Q: How does this 64-residue minibinder sit on its target, a bacterial DUF4833 domain-containing protein?

Target: MKPLNPYAHLFNALHIITRSLNENQVIYEAALDEAGFSINDPVNIYWIMYGKKGTTTAPLNTIEKKIGYGIEITTATREEVGFYVKSLPENPIKAVITRDKDETTARALMYINGEESVVSQIYIKSKSSFPLPKVIYIDITGVSVKTGKEITERITPKK

Starting binder: HITKKEKELIEEIEKLKQKALKLRRKGDPKYVEPVEEIAELLIQNGYDPSRVIDMVLVFVLFTR

Folding the sequences together gives this model.
């Protein structure tokens, strides 16, 4: 994962959203118990914020949940959760359980450039502009299941 | 859990998004005006522009 988040390895992260506007990140973390995904609330979403006083976390605000960084759950079982980031409805994600002996983890699957991939990062590139910043593109990065190689798809604004 | 004010704000943003999409589908460059209104509305209601605005702009401009 290219962006260095010193706390990423301590969370059951499915993927993150990073942004050129600043170093703060939104973490999408699997909520797992002994049986798999927590059915009622299977994905925890929160900010990691970097500041002079150190690194902190914060919840999403209501607008961020309902419109921006929040997700829409399309399916949810103990083994599999389908969802999409509400601002990216054309790029659905399937979170699946991985069991290795005594350890249960989750990973996020998404089609990237038409290839099934383990997604890791969604990067929003913006430019300062008056009166509003401009979103130039979004890069979705993961590792192709078929090839094992890193793959990135760039999305631009609809015309 | 959401307040009445927050609910009304979300509803207004949705209206402005639909106005922007309708203008954009017609090829009308004025579609930028309702996008700017969304950003202004959020700032006027105390939302941090460095935190929420980019993703709301994605919500409006990267969907159909």
């Amino acid at each position: 994962m290219k962006p260095l988040n010193p706390y990423a390895h301590l969370f059951n992260a499915l993927h993150i959203i990073t942004r050129s506007l600043n170093e703060n990140q939104v973490i999408y973390e699997a909520a797992l118990d002994e049986a798999g995904f927590s059915i009622n609330d299977p994905v925890n979403i929160y900010w990691i914020m970097y500041g002079k006083k150190g690194t902190t976390t914060a919840p999403l605000n209501t607008i961020e949940k309902k419109i921006g960084y929040g997700i829409e759950i399309t399916t949810a079982t103990r083994e599999e959760v389908g969802f999409y980031v509400k601002s990216l409805p054309e790029n659905p994600i399937k979170a699946v359980i991985t069991r290795d002996k005594d350890e249960t983890t989750a990973r996020a699957l998404m089609y990237i450039n038409g290839e099934e991939s383990v997604v890791s990062q969604i990067y929003i590139k913006s430019k300062s502009s008056f009166p509003l910043p401009k979103v130039i593109y979004i890069d979705i990065t993961g590792v192709s299941v078929k090839t094992g190689k890193e793959i990135t798809e760039r999305i631009t604004p609809k015309k | 859990h959401i307040t009445k004010k927050e609910k009304e704000l979300i509803e207004e943003i949705e209206k402005l998004k639909q106005k922007a999409l309708k203008l954009r589908r017609k090829g009308d460059p004025k579609y930028v005006e309702p996008v700017e209104e969304i950003a202004e509305l959020l700032i006027q209601n105390g939302y941090d522009p460095s935190r929420v605005i980019d993703m709301v702009l994605v919500f409006v401009l990267f969907t159909r």

A: All structures and binding effects here are a model's predictions, not measurements. The binder's third helix supplies most of the interface: R51 and D54 form salt bridges with target E64 and R19, while M55, V58 and F62 cover largely hydrophobic surface. Its first helix rests against the target helix bearing T62, I63 and I67. Each design makes swaps in the parent, the best binder so far.

Q: Binder R24 lies against target K158 and K159, L57 grazes target V135, and F62 nestles among target V135, I138, I155 and P157. Is R24Q with L57I and F62E an improvement?

A: No, it's a large predicted step backward, with no reliable placement on the target. Putting charged glutamate into a hydrophobic pocket is a plausible cause, though the swaps aren't separated.

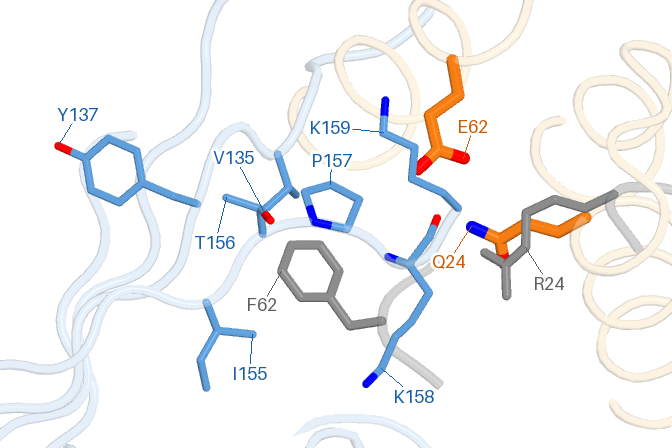
F62E and R24Q overlaid on the parent's pose near target V135, I155 and K158, with old side chains gray, new ones orange and target residues blue. In every panel, a dashed line is a polar contact in that particular model; a bond that most other predictions lack is treated as absent in the text.

Q: Binder V35 brushes target L132, S50's backbone hydrogen-bonds to target R19 and N22, and F62 fills that pocket. Would you keep or drop V35P, S50T and F62N?

A: Drop them; predicted binding suffers badly, and no clear binding mode emerges. Proline may disrupt the second helix, and asparagine seems too small and polar for the pocket.

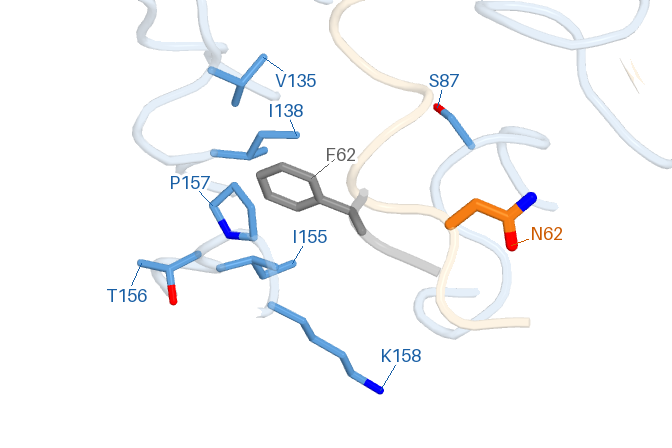
F62N beside target V135, I138 and I155.

Q: Binder R24 meets target K158, E36 rests on target L132, and L57 skims the same loop. Should I worry that R24L, E36I and L57V might wreck binding?

A: Yes, it's predicted to worsen greatly. There is no dependable complex to inspect, so the cause is unclear.

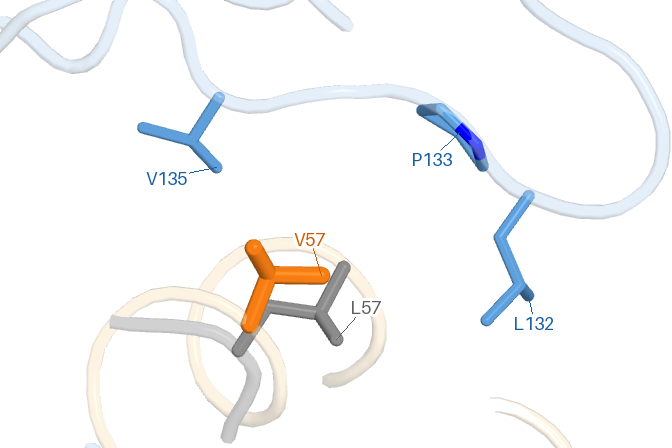
L57V near target L132, P133 and V135.

Q: Binder E6 hydrogen-bonds to target T62, V35 grazes target L132, and M55 tucks among target G68, Y69, S87 and I124. Rate E6Q, V35F and M55F as positive, negative or null for affinity.

A: Strongly negative, by prediction, with the binder's position unresolved. A rigid ring may not fit where flexible methionine does.

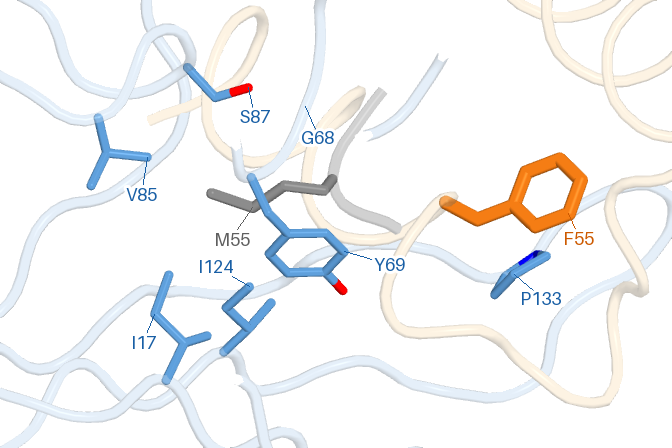
M55F overlaid on the parent's pose among target G68, Y69, S87 and I124.

Q: Binder V56 only just reaches target I63 and I67, while F62 presses on target I138 and I155. Do V56Y and F62N push affinity up or down?

A: Far down in the model, which finds no convincing fit. Losing the ring at 62 is again a suspect, though tyrosine could also crowd the target helix.

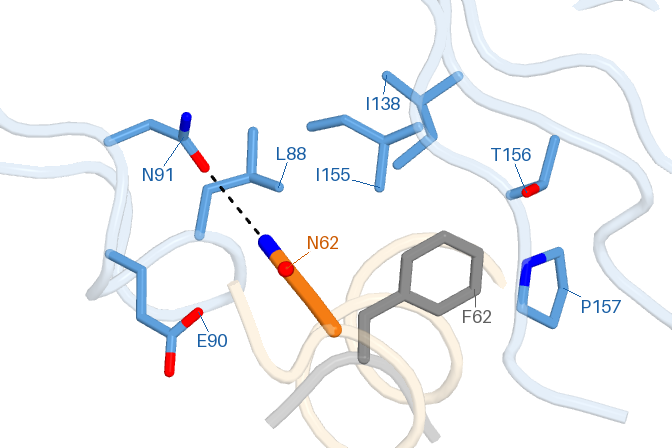
F62N near target I138, I155 and P157.

Q: Binder S50 bonds to target R19 through its backbone. R51 pairs with target E64, lies along target W47 and M49, and hydrogen-bonds to target P59's backbone. Does S50E with R51Q improve on the parent?

A: No, it's a big computed setback, leaving the arrangement uncertain. Neutral glutamine cannot form arginine's salt bridge, which probably contributes.

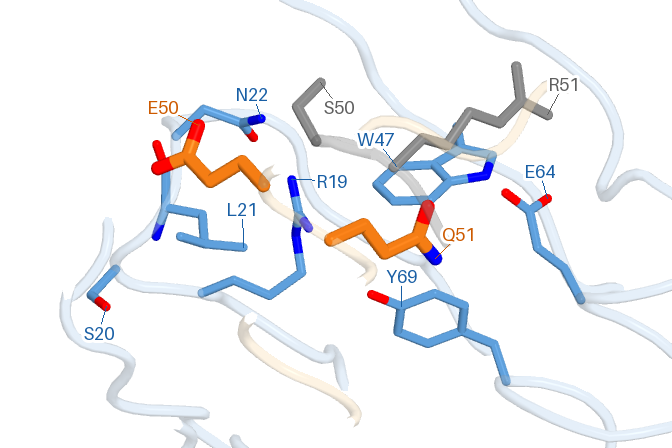
R51Q and S50E overlaid on the parent's pose near target R19, W47 and E64.

Q: Binder M55 sits against target Y69 and I124, and V58 against target S87, V135 and I138. Keep or drop M55F with V58Y?

A: Drop it; modelled binding falls sharply, without a trustworthy pose. Two added rings on this closely fitted face may hold the helix off the target.

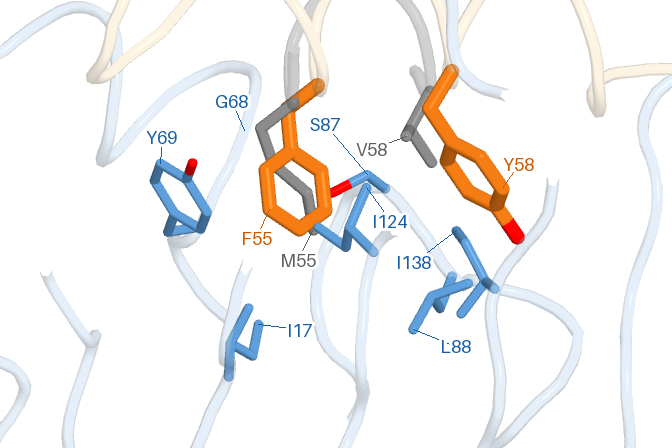
M55F and V58Y among target Y69, S87, I124 and I138.

Q: Binder I13 and F59 both touch target I67, and F59 also meets target S87. I'm worried I13M with F59W might wreck binding. Should I be?

A: No, the pair is predicted to enhance it, and this design becomes the parent. M13 reaches target I63 as well as I67, while W59 keeps the old ring's partners. A longer flexible chain and a broader ring may cover this hydrophobic patch more fully, though neither can be credited alone.

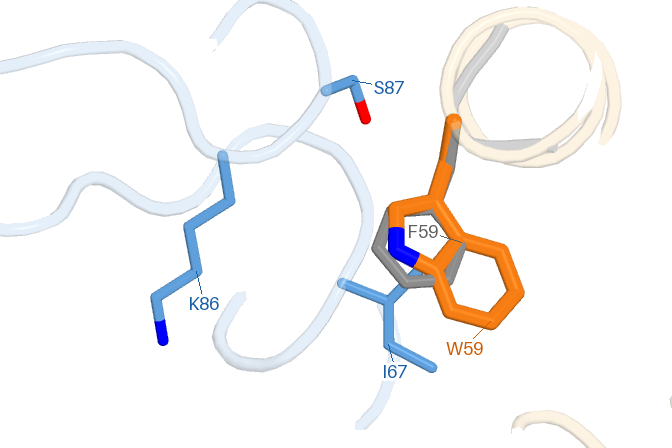
F59W beside target I67, K86 and S87.

Q: Binder A39 touches target L132. M55 contacts target Y69 and L88, and its backbone hydrogen-bonds to target S87. Is A39K with M55P positive, negative or null?

A: Very negative, most likely; the model cannot settle on a complex. Proline probably distorts the main binding helix while removing methionine's packing, so this says little about K39.

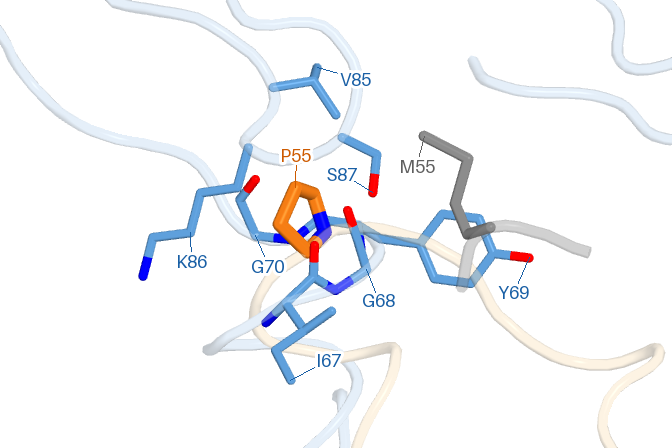
M55P overlaid on the parent's pose near target G68, Y69 and S87.

Q: Binder R51 pairs with target E64, L57 rests on target V135, and L61 bonds backbone to backbone with target K158. Which way do R51H, L57I and L61I move affinity?

A: Steeply down, as modelled. H51 stays against target W47 and M49 and hydrogen-bonds to target N24, but the salt bridge is gone. I57 still meets target V135, while I61 trades the backbone bond for contact with target P157. The lost polar links may explain the drop.

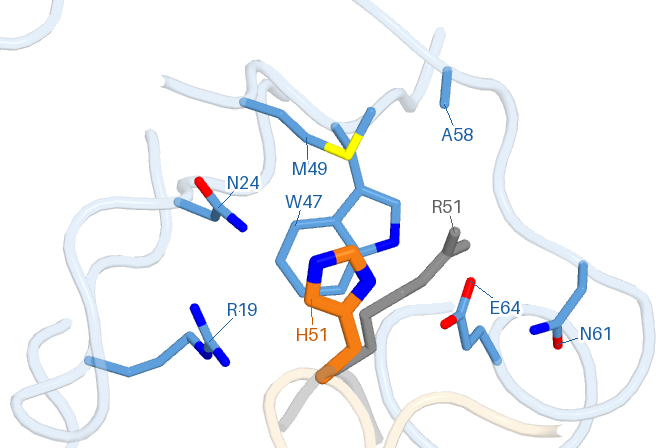
R51H near target N24, W47, M49 and E64.

Q: Binder L9 and Y47 lean on target I63, Y47 also meets target N61, and R24 hydrogen-bonds to target K158's backbone. Are L9F, R24F and Y47R an improvement?

A: No, the prediction is much worse and gives no reliable contacts. The swaps may disturb the packing around target I63, and phenylalanine cannot supply arginine's hydrogen bond.

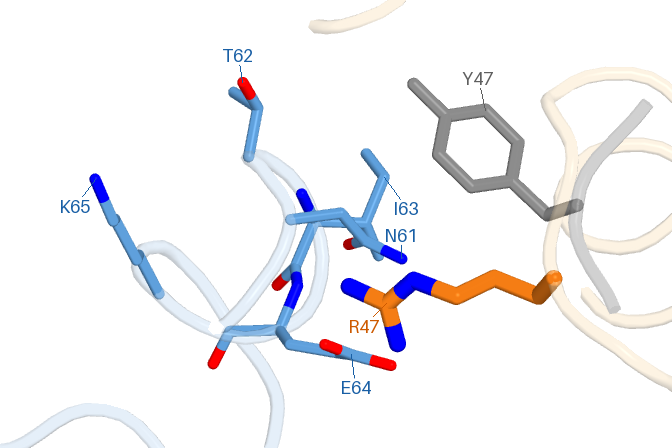
Y47R overlaid on the parent's pose beside target N61 and I63.

Q: Binder E36 touches target P131 and L132, F62's pocket includes target Y137, and R64 sits near the like-charged target K158. Would you keep E36D, F62Q and R64M?

A: Drop them; computed binding suffers heavily. D36 retains only target L132, M64 finds no steady partner, and Q62 hydrogen-bonds to target K158 instead of filling the pocket. Relieving the repulsion apparently cannot repay the lost hydrophobic burial.

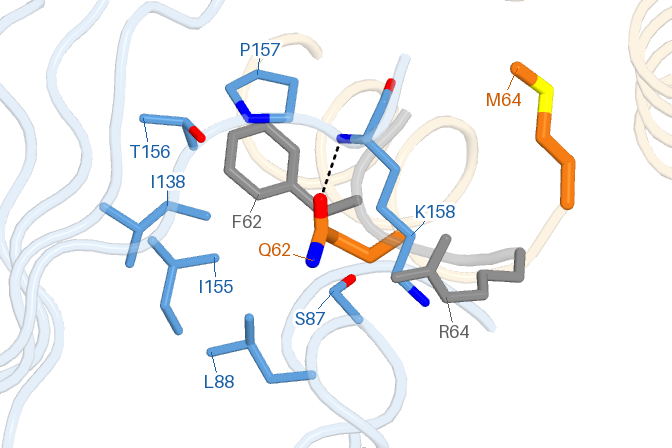
F62Q and R64M near target I138, I155 and K158.

Q: Binder I10 contacts target I63, K66 and I67, F62 occupies its pocket, and R64 neighbors target K158. Should I worry about I10M, F62M and R64H?

A: Yes, expected binding is far weaker. M10 loses target I67, and H64 hydrogen-bonds to target K158. M62 keeps part of the pocket but misses target V135 and Y137, suggesting that hydrophobicity alone doesn't replace the ring's shape.

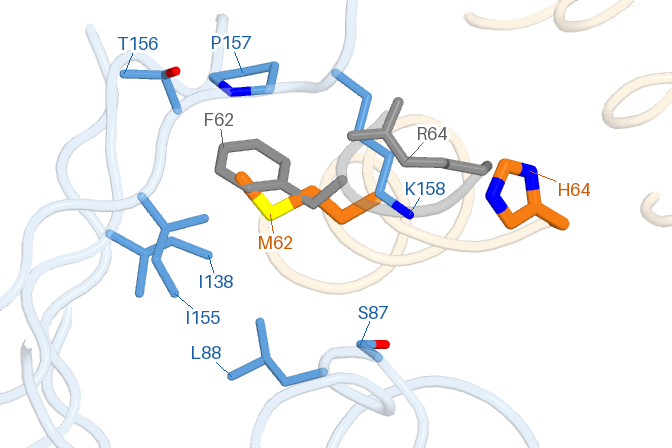
F62M and R64H beside target I138, P157 and K158.

Q: Binder R51 bridges to target E64, whereas R64 faces the positive target K158. How do you rate R51L with R64I?

A: Strongly negative for predicted affinity. L51 touches target N24, W47 and M49 but loses the links to target E64 and P59; I64 merely grazes target K158. Position 51 seems to need arginine's charged tip as well as its greasy stem.

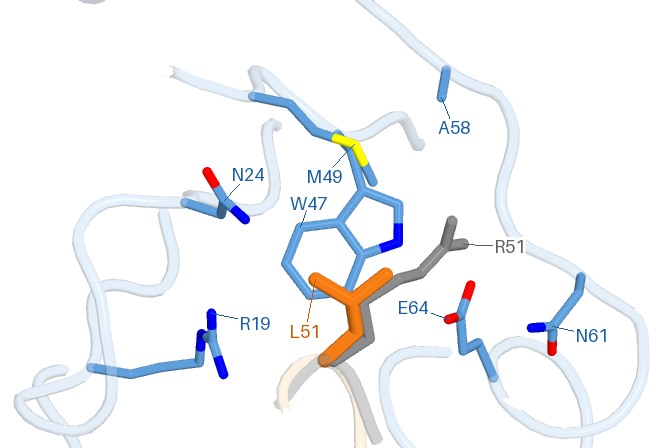
R51L among target N24, W47, M49 and E64.

Q: Binder E6 and R24 hydrogen-bond to target T62 and K158 respectively, and F62 reaches target V135 and Y137. Do E6D, R24Y and F62M send affinity up or down?

A: Well down, the model says. D6 and Y24 touch target T62 and K159 without those bonds, and M62 again covers only part of the pocket. New binder contacts with target L132 apparently don't compensate.

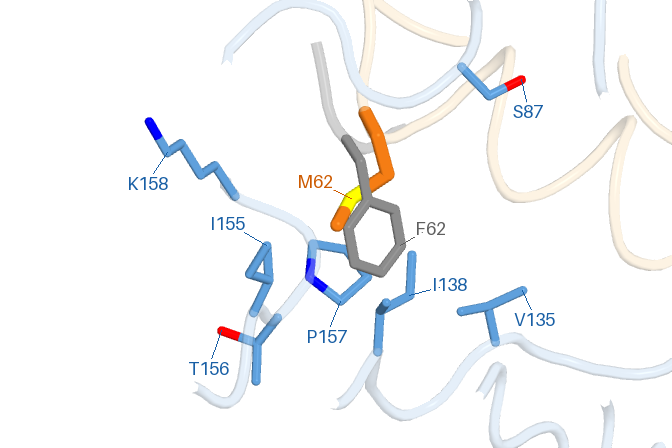
F62M near target V135, I138 and I155.

Q: Binder I10 lies against target I63, K66 and I67, and Y47 against target N61 and I63. Is I10H with Y47F better than the parent?

A: No, it's predicted to be far worse. F47 keeps the same partners, while H10 touches only target K66. A polar ring may suit this hydrophobic seam poorly, or tyrosine's hydroxyl may matter; the contacts don't settle it.

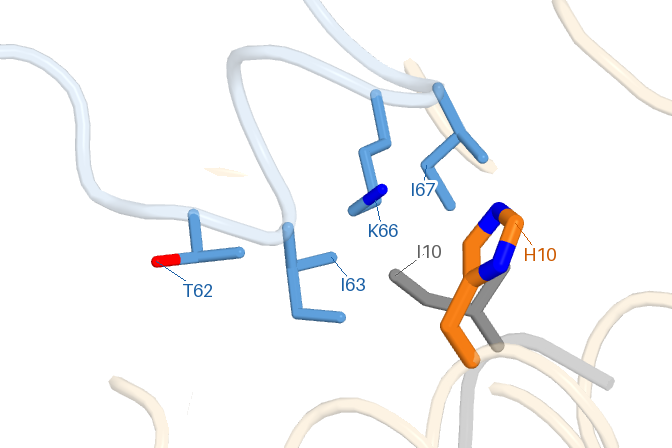
I10H beside target I63, K66 and I67.

Q: Binder R51 and D54 pair with target E64 and R19, and both hydrogen-bond to target Y69. Keep or drop R51G with D54L?

A: Drop it; predicted binding deteriorates greatly, with no well-defined complex. Neither replacement can form a salt bridge, and glycine may also loosen the helix.

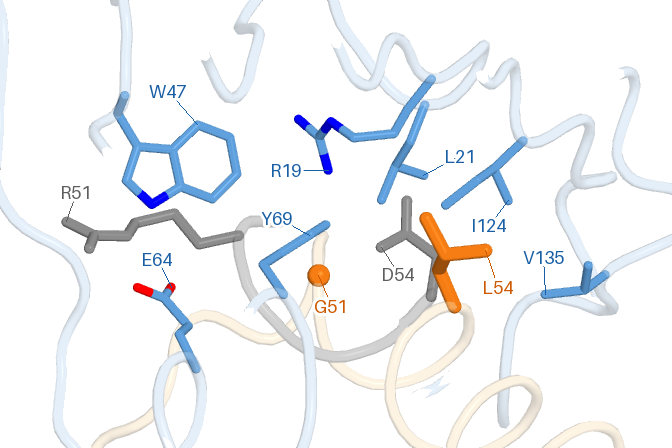
R51G and D54L overlaid on the parent's pose near target R19, E64 and Y69.

Q: Binder I10 spans target I63, K66 and I67, A39 touches target L132, and V52 meets target I63 and E64. Should I fear that I10V, A39K and V52I wreck binding?

A: No, they're predicted to enhance it greatly, and all three enter the parent. V10 touches only target K66, K39 hydrogen-bonds to target P131's backbone while resting on target L132, and I52 meets target E64 and Y69. Binder V35, I53 and L57 also gain contacts at target L132 or P133. A closer grip on that loop may be the benefit, though no swap is isolated. K39's presence here points to proline as the trouble in the earlier A39K and M55P design.

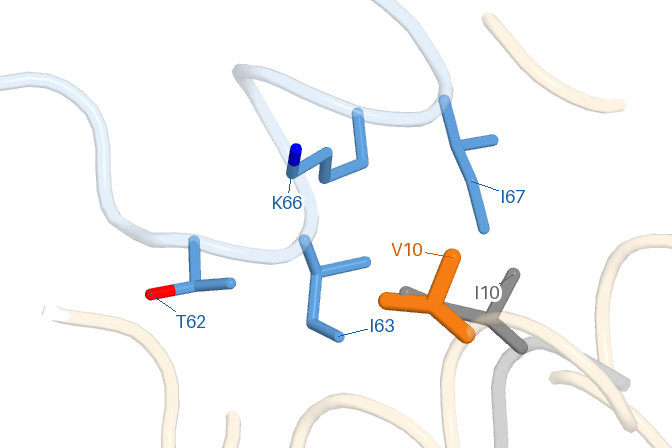
I10V beside target I63, K66 and I67.

Q: Binder D54 pairs with target R19, F62 fills its pocket, and T63 skims target P89, E90 and K158. Rate D54M, F62I and T63A.

A: Heavily negative in the prediction, with no credible placement. Giving up both a salt bridge and the aromatic ring is the likely cost.

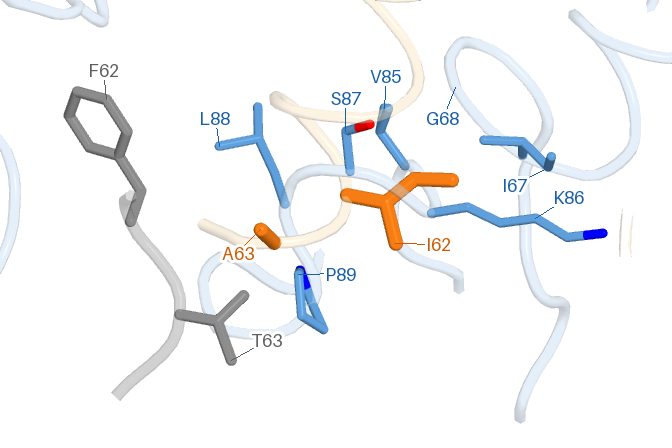
F62I and T63A overlaid on the parent's pose near target S87, L88 and P89.

Q: Which design comes out best?

A: The one carrying I10V, I13M, A39K, V52I and F59W, predicted to bind far better than the start: HITKKEKELVEEMEKLKQKALKLRRKGDPKYVEPVEEIKELLIQNGYDPSRIIDMVLVWVLFTR

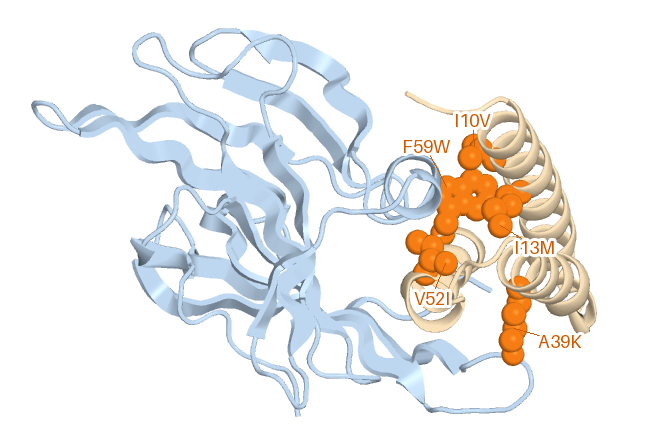
The final complex, with the target pale blue, the binder pale orange and side chains that differ from the start as orange spheres.

Q: What does this target want from a binder?

A: The predictions favor a helix combining charged anchors with fitted hydrophobic side chains. That means arginine at binder 51 for target E64, aspartate at 54 for target R19, flexible methionine at 55, compact valine at 58, and phenylalanine at 62 for the pocket around target I138 and I155.

Around that core, they favor binder M13 with W59, and V10 and I52 together with K39, whose long side chain reaches the backbone of target P131. These are preferences for combinations, since every swap comes with others.

They disfavor designs that put proline in the helices, add rings at binder 55 or 58, remove the charge at 51 or 54, or replace F62 with a polar or nonaromatic side chain.